User: A tryptophan sits on a helix at this site of ribose 5-phosphate isomerase B, from a marine sediment metagenome. What should an antibody Fv bring to that surface?

The target: MDYPDFALKVAKKVSSGECERGIMIDGAGIGSSMVCNKVKGIRAALCYNLKTIINSREHNNANILTLGGPLHTPDELREMVKLWLETTFAGGRHWKRVNKIMAIERNQ

The starting Fv: VH: EVQLLESGGGLVQPGGSLRLSCAASGFTVSSYVMSWVRQAPGKGLEWVSAISAKDGKTYYADSVKGRFTISRDNSKNTLYLQMNSLRAEDTAVYYCAKFNNDYRYFVFWGQGTLVTVSS VL: DIQMTQSPSSLSASVGDRVTITCRASQSLEDPINWYQQKPGKAPKLLIYADANPFSGVPSRFSGSGSGTDFTLTISSLQPEDFATYYCQQYEKWPWTFGQGTKVEIK

This is the structural model for those sequences.
Amino acid sequence: MDYPDFALKVAKKVSSGECERGIMIDGAGIGSSMVCNKVKGIRAALCYNLKTIINSREHNNANILTLGGPLHTPDELREMVKLWLETTFAGGRHWKRVNKIMAIERNQ
Amino acid sequence: EVQLLESGGGLVQPGGSLRLSCAASGFTVSSYVMSWVRQAPGKGLEWVSAISAKDGKTYYADSVKGRFTISRDNSKNTLYLQMNSLRAEDTAVYYCAKFNNDYRYFVFWGQGTLVTVSS
Amino acid sequence: DIQMTQSPSSLSASVGDRVTITCRASQSLEDPINWYQQKPGKAPKLLIYADANPFSGVPSRFSGSGSGTDFTLTISSLQPEDFATYYCQQYEKWPWTFGQGTKVEIK
Repeated sequence: MDYPDFALKVAKKVSSGECERGIMIDGAGIGSSMVCNKVKGIRAALCYNLKTIINSREHNNANILTLGGPLHTPDELREMVKLWLETTFAGGRHWKRVNKIMAIERNQ
Repeated sequence: EVQLLESGGGLVQPGGSLRLSCAASGFTVSSYVMSWVRQAPGKGLEWVSAISAKDGKTYYADSVKGRFTISRDNSKNTLYLQMNSLRAEDTAVYYCAKFNNDYRYFVFWGQGTLVTVSS
Repeated sequence: DIQMTQSPSSLSASVGDRVTITCRASQSLEDPINWYQQKPGKAPKLLIYADANPFSGVPSRFSGSGSGTDFTLTISSLQPEDFATYYCQQYEKWPWTFGQGTKVEIK
């Protein structure tokens, strides 16, 4: 089983509601993000610093995080994952943009 | 994997008390907003109560405020609804439901437990 | 408190009909709403979340729209398995509230 197969399994568990969120750590996180975003209901974010971690959650309600493991130290990865799990979606007017993202999926 | 099993329903006289339990598995109860939703026979859904994940704040529908208390026991991974001063209009099937904090909806529900308040 | 008023309370329609159910909030909402389907003897099932997003496995004939005070659930071509009661739900303010429900019967 290679990374597209793992990413698909994670994305399906999040899409079905079995898991609220998913995390994928691989070489660069790019391919995993692409795969996850092909699954309906998924908003996967490739993040590369704490600022993008916060933005992915607060403004974009990302439900899957992808990370490039070799691009960070283990301590940095732990900090990014912790912050991502702790940061809540702001809601309110941010739903409008999230729904525009989801409308692209619905209209295909 | 996620399961919610309600228990504790039954027949009780007006003015009586009853405690409902909701045993959860496949997730940690304290990590999510948990809620009770009821449905009187032949009627619609009524949200009853919720307990917030992190700070454990509690919220109630006006129809039950002051009479019902939602709580949780993290060591048993169980949600409770203490119902006091029961009235005939509290007769309903009571569902335990897990709120998805990120998507903001209920997906996982128990099968419900029937509470009948009758003399 | 925010009241959610559904219209109609019940309807009968034929297989293939377009069905529209509305939900009106007593005050304007910034947050979106959810729609649930419930069949007799079963717990509710999530159908549409955040106004317009179908939940996993929901057939494409179900769609949602609206904002502010007025929200709509549409079934583009009614099927026999769509006989159920439908509820809207707001989660913007405590206490959370459901609409009173709309029962859909197939002729």

Advisor: That tryptophan is W95, and the site also includes E20, R21, R43 and R57. All structures and binding outcomes here are predicted, not measured. H: and L: mark the antibody's heavy and light chains, target residues have no prefix, and each chain is numbered sequentially.

User: In CDR-L1, L:E30 rests against G92. Does L:E30D leave binding intact?

Advisor: Yes, predicted binding is essentially untouched. The shorter aspartate only grazes G92, suggesting this contact contributes little. The start remains the working design.

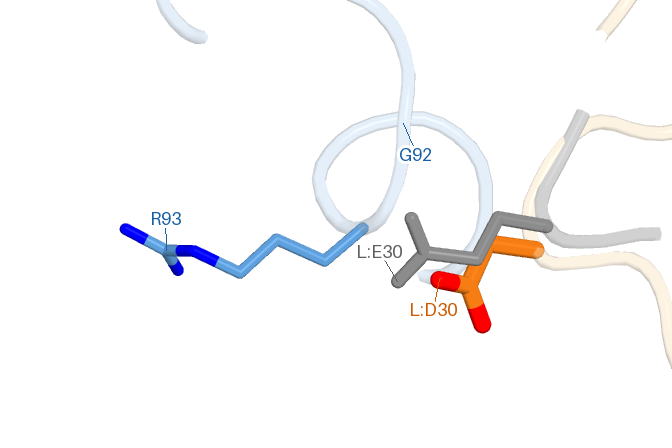
L:E30D beside G92 and R93, with old side chains gray, new ones orange and target residues blue. The close-ups each come from a single predicted structure, whose polar contacts are dashed; some don't hold up in repeat predictions, and the text doesn't count them.

User: H:N100 lies against E20, while in CDR-L2, L:F55 brushes S16 and L:S56 leans on it. What affinity change is expected from H:N100D, L:F55W and L:S56Y?

Advisor: A large predicted decrease, with no reliable pose. An acid beside E20 may be repelled, or the bigger rings may crowd S16.

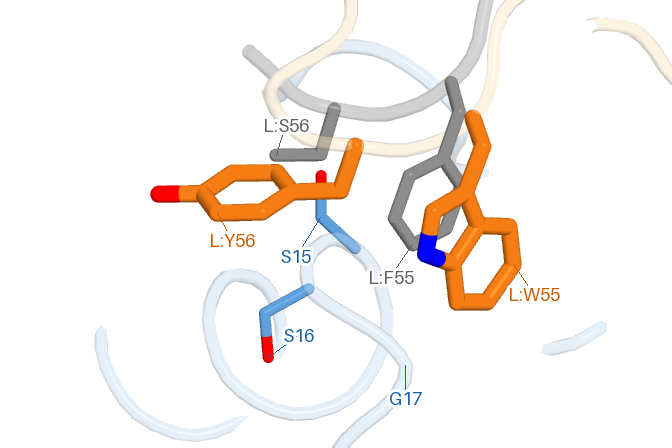
L:S56Y and L:F55W near S15, S16 and G17.

User: In CDR-H3, H:K98 skims E20, H:Y103 hydrogen-bonds to N63, and H:F108 skims G17. Are H:K98L, H:Y103R and H:F108Y an upgrade?

Advisor: No, a steep predicted downgrade, and the Fv cannot be placed with confidence. The new arginine could be repelled by nearby R43, though no mutation is isolated.

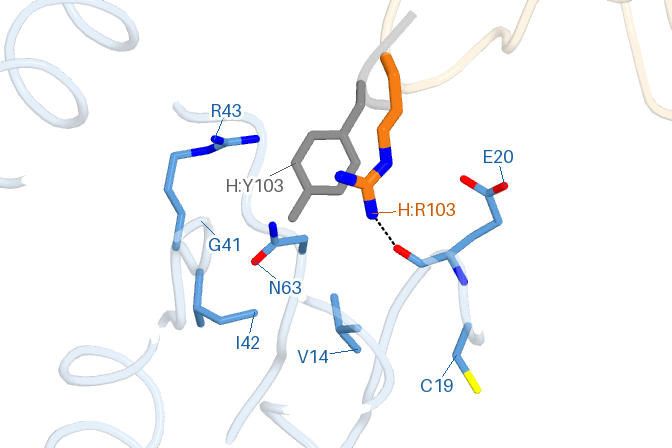
H:Y103R with R43, N63 and their neighbors.

User: CDR-H1's H:Y32 sits against E20, H:F108 brushes G17, and L:E30 touches G92. Is combining H:Y32I, H:F108V and L:E30L neutral?

Advisor: No, it's predicted to be detrimental, leaving the pose uncertain. Losing the tyrosine's broad face against E20 is one possible cause.

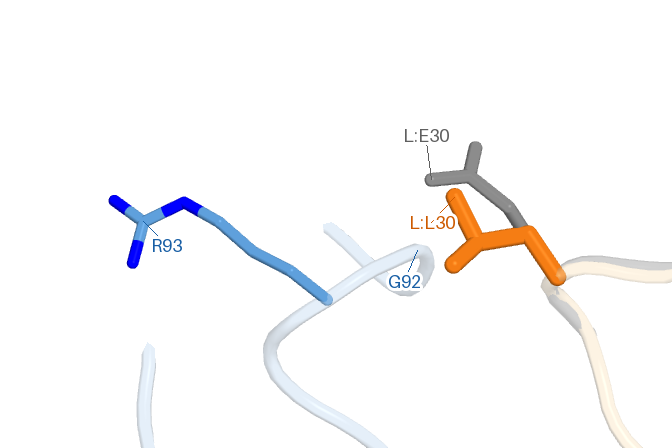
L:E30L beside G92 and R93.

User: In CDR-H3, H:D102 forms salt bridges with R21 and R57 and bonds to N61 through its backbone, but sits near the like-charged E20. Identify the impact of H:D102R.

Advisor: Predicted binding strength falls sharply, and no dependable pose emerges. Facing two arginines with a third probably outweighs any attraction to E20.

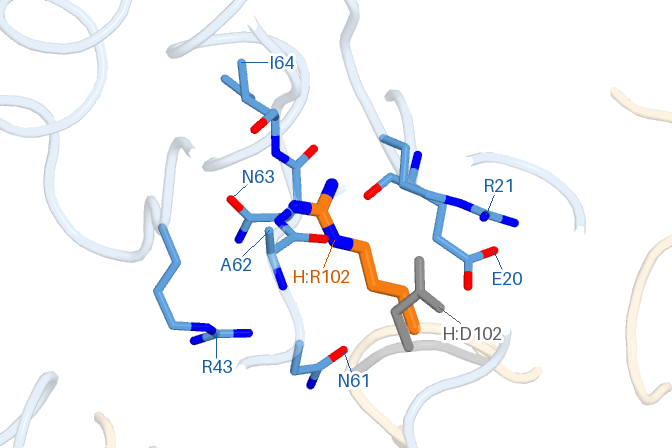
H:D102R overlaid on the earlier design's pose, near E20, R21, R43 and N61.

User: H:Y103L replaces the tyrosine bonded to N63, and H:F108S the ring brushing G17. Is binding preserved?

Advisor: Yes, essentially preserved in the prediction. The leucine grazes R43, N61 and W95, the serine makes no lasting contact, and H:N100 leaves E20. Neither ring seems essential, but the working design stays unchanged.

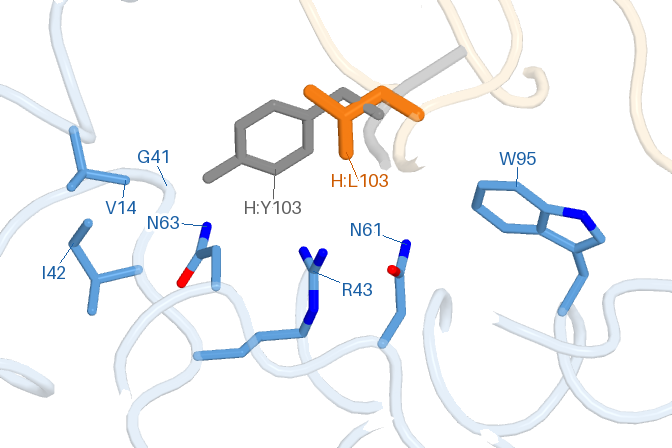
H:Y103L among R43, N61, N63 and W95.

User: H:D102S puts a small, uncharged residue where aspartate pairs with R21 and R57. Does it leave binding intact?

Advisor: No, it severely impairs predicted binding, with no trustworthy pose. Serine adds no repulsion, so the missing salt bridges are the likely cause.

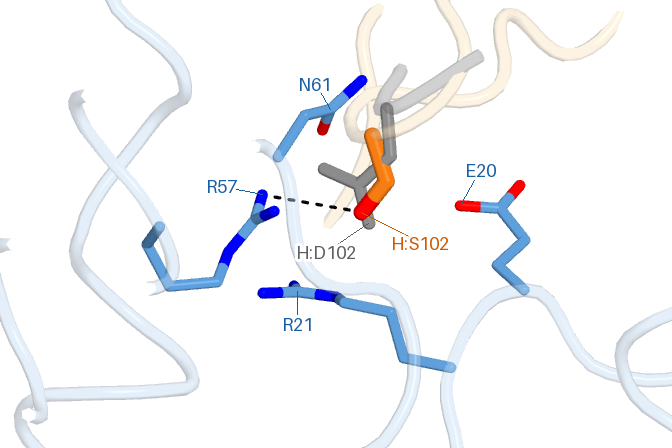
H:D102S near E20, R21, R57 and N61.

User: H:R104 lies on W95 and bonds to the F89 backbone, H:F108 skims G17, and L:D31 bonds to the G92 backbone. What affinity change is expected from H:R104I, H:F108H and L:D31Y?

Advisor: A large predicted decrease, without a settled pose. Isoleucine lacks arginine's hydrogen bonding and flat, charged tip, which suits a tryptophan ring, but the other mutations may share the blame.

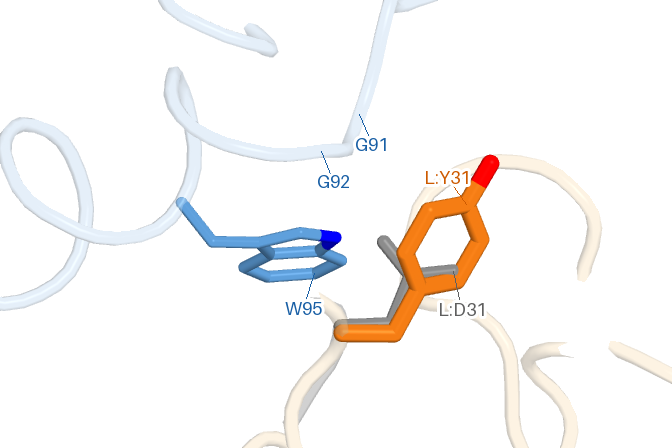
L:D31Y overlaid on the earlier design's pose, near G91, G92 and W95.

User: With L:D31 bonded to G92 and L:S56 resting on S16, are L:D31E and L:S56H an upgrade?

Advisor: Yes, a predicted upgrade, and both enter the working design. Glutamate keeps the G92 bond, while histidine stays on S16 and adds a hydrogen bond to the S15 backbone. That added reach may explain the gain, though the mutations come together. H:N100 loses its E20 contact.

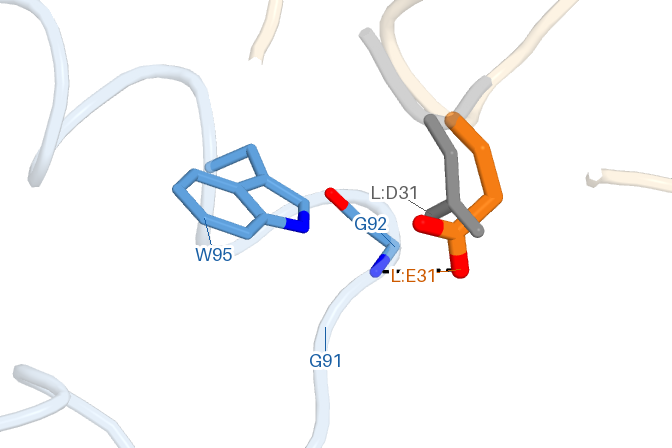
L:D31E beside G91, G92 and W95.

User: L:E30 now touches G92 and bonds to R93's backbone. L:A50 sits on W95, and the backbones of L:A50 and L:A52 bond to N99 and R106, respectively. Is combining L:E30A, L:A50M and L:A52R neutral?

Advisor: No, it's predicted to be highly detrimental, and the pose is unresolved. Methionine may be too large against W95, and arginine may repel R106.

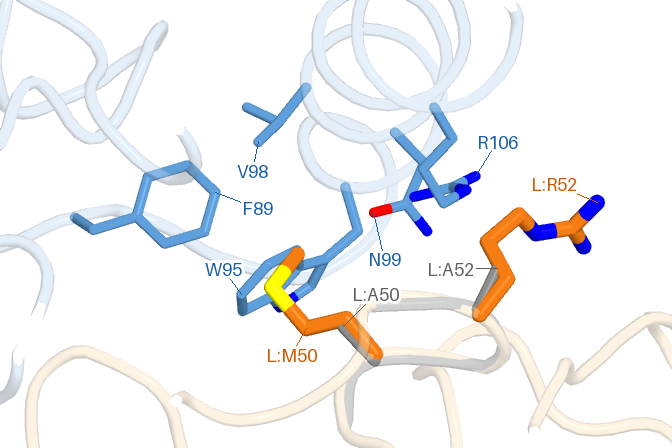
L:A50M and L:A52R overlaid on the earlier design's pose, near W95, N99 and R106.

User: H:D102G removes the side chain bridging R21 and R57. Identify its impact on binding strength.

Advisor: A sharp predicted drop. The backbone bond to N61 survives and H:N100 regains E20, but both salt bridges vanish. All three replacements here point to a need for the negative charge.

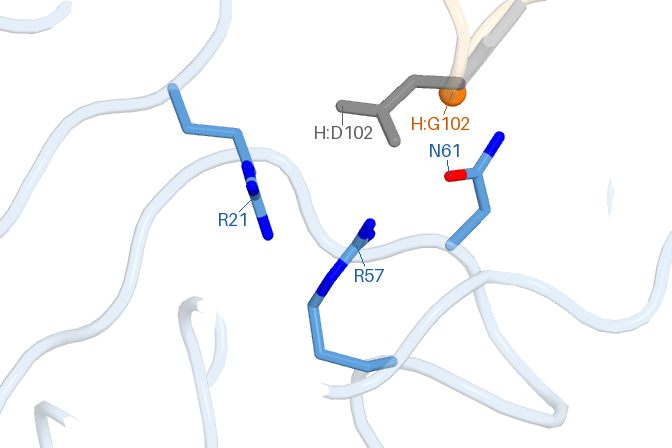
H:D102G near R21, R57 and N61.

User: H:R104 and L:A50 rest on W95, bonding to F89 and N99 respectively, and CDR-L3's L:Y91 brushes that tryptophan. Is binding preserved with H:R104T, L:A50S and L:Y91T?

Advisor: No, predicted binding is greatly reduced, with no convincing pose. Three small polar residues probably cover W95 poorly, though their separate effects are unknown.

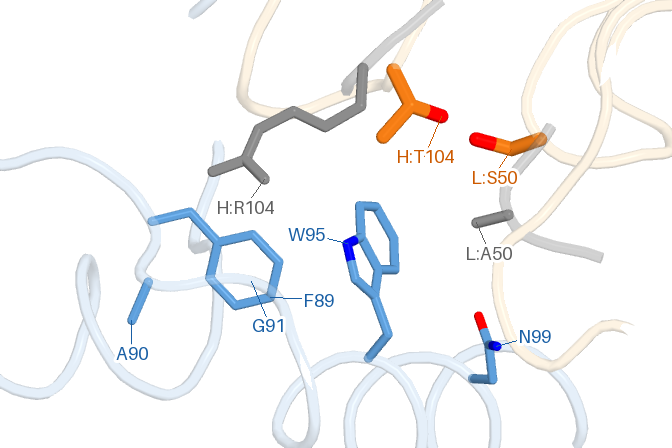
H:R104T and L:A50S near F89, W95 and N99.

User: H:Y103 still hydrogen-bonds to N63. Does H:Y103E leave binding intact?

Advisor: Yes, and it improves predicted binding, so it joins the working design. Glutamate keeps the N63 bond and adds a salt bridge to R43, on a target strand. H:N100 returns to E20, while L:A52 loses its R106 bond. Charge pairing is the likely reason, consistent with the earlier variants carrying leucine and arginine here.

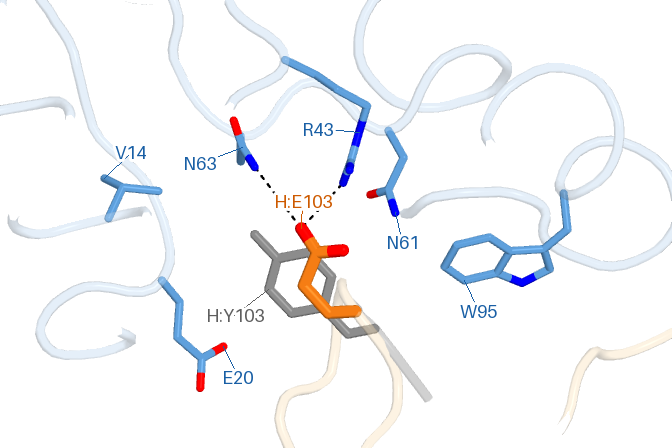
H:Y103E with R43, N63 and their neighbors.

User: H:N101 grazes E20, while L:W94 and L:P95 in CDR-L3 make no steady target contact. What affinity change is expected from H:N101K, L:W94Y and L:P95I?

Advisor: A predicted increase, and all three are carried forward. H:K101 bonds to E20 through its backbone, and H:F108 settles onto E18. The new light-chain residues still lack steady contacts. Positive charge near E20 or a shift in the loops may help, but the contacts don't settle which.

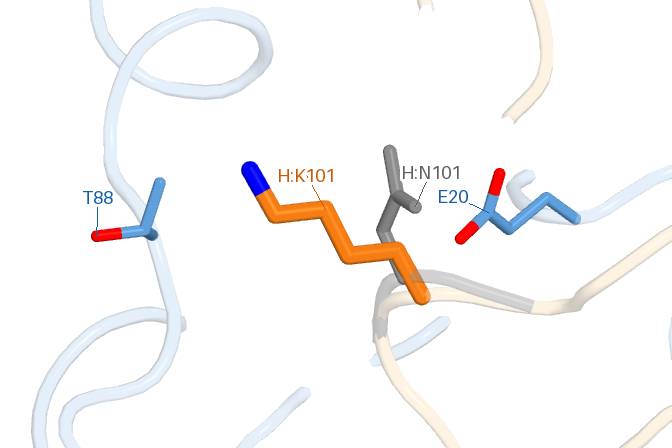
H:N101K beside E20 and T88.

User: H:N100 lies on E20, H:F108 on G17 and E18, and framework residue L:Y49 skims G41 and M102. Are H:N100K, H:F108Y and L:Y49L an upgrade?

Advisor: No, a large predicted downgrade. Lysine stays on E20 and adds a bond to the V14 backbone, and tyrosine keeps the ring's contacts. However, leucine falls away from the target and H:E103 loses its N63 bond. CDR-H3 may be displaced, though these modest changes don't fully explain the drop.

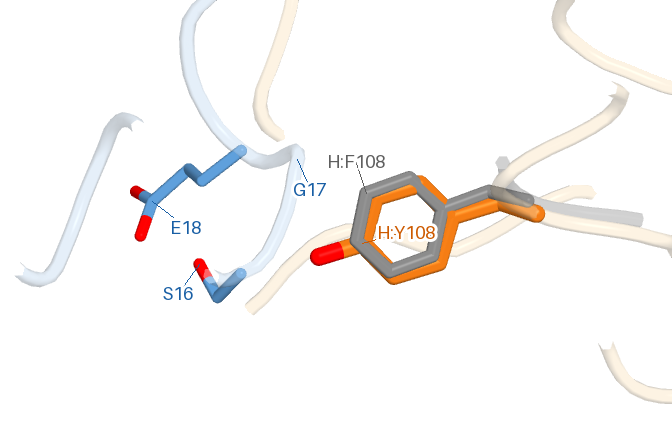
H:F108Y beside S16, G17 and E18.

User: Which design comes out best?

Advisor: The one carrying H:N101K, H:Y103E, L:D31E, L:S56H, L:W94Y and L:P95I. It is predicted to bind far better than the start, with a confidently modelled interface.

Its sequence: VH: EVQLLESGGGLVQPGGSLRLSCAASGFTVSSYVMSWVRQAPGKGLEWVSAISAKDGKTYYADSVKGRFTISRDNSKNTLYLQMNSLRAEDTAVYYCAKFNKDERYFVFWGQGTLVTVSS VL: DIQMTQSPSSLSASVGDRVTITCRASQSLEEPINWYQQKPGKAPKLLIYADANPFHGVPSRFSGSGSGTDFTLTISSLQPEDFATYYCQQYEKYIWTFGQGTKVEIK

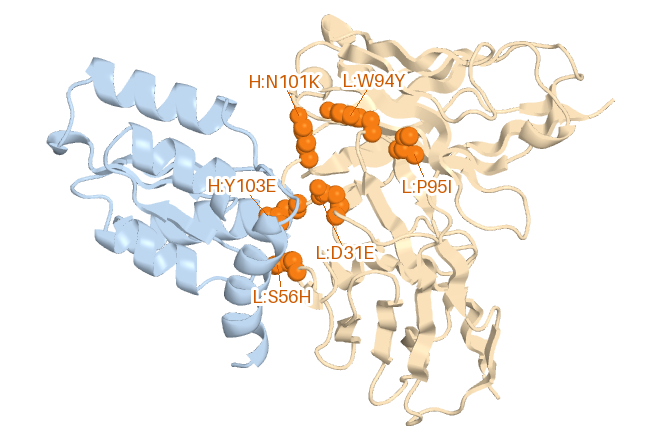
The final complex, target pale blue and binder pale orange, with side chains that differ from the start as orange spheres.

User: What does this target want from a binder?

Advisor: The predictions most clearly favor two acids in CDR-H3: H:D102 for R21 and R57, and H:E103 for R43 and N63. Single mutations support both.

Evidence elsewhere comes mostly from combined mutations. It favors surrounding W95 with H:R104, a small L:A50, L:P32 and L:E31, which now hydrogen-bonds to the tryptophan. H:Y32, H:N100 and H:K101 meet E20, L:H56 covers S15 and S16, and L:A52, L:N53 and L:P54 lie along the helix bearing M102 and R106.

The predictions weigh against removing the charge of H:D102 and, more tentatively, against pointing arginines at the target's arginines, shortening H:R104 or enlarging L:A50.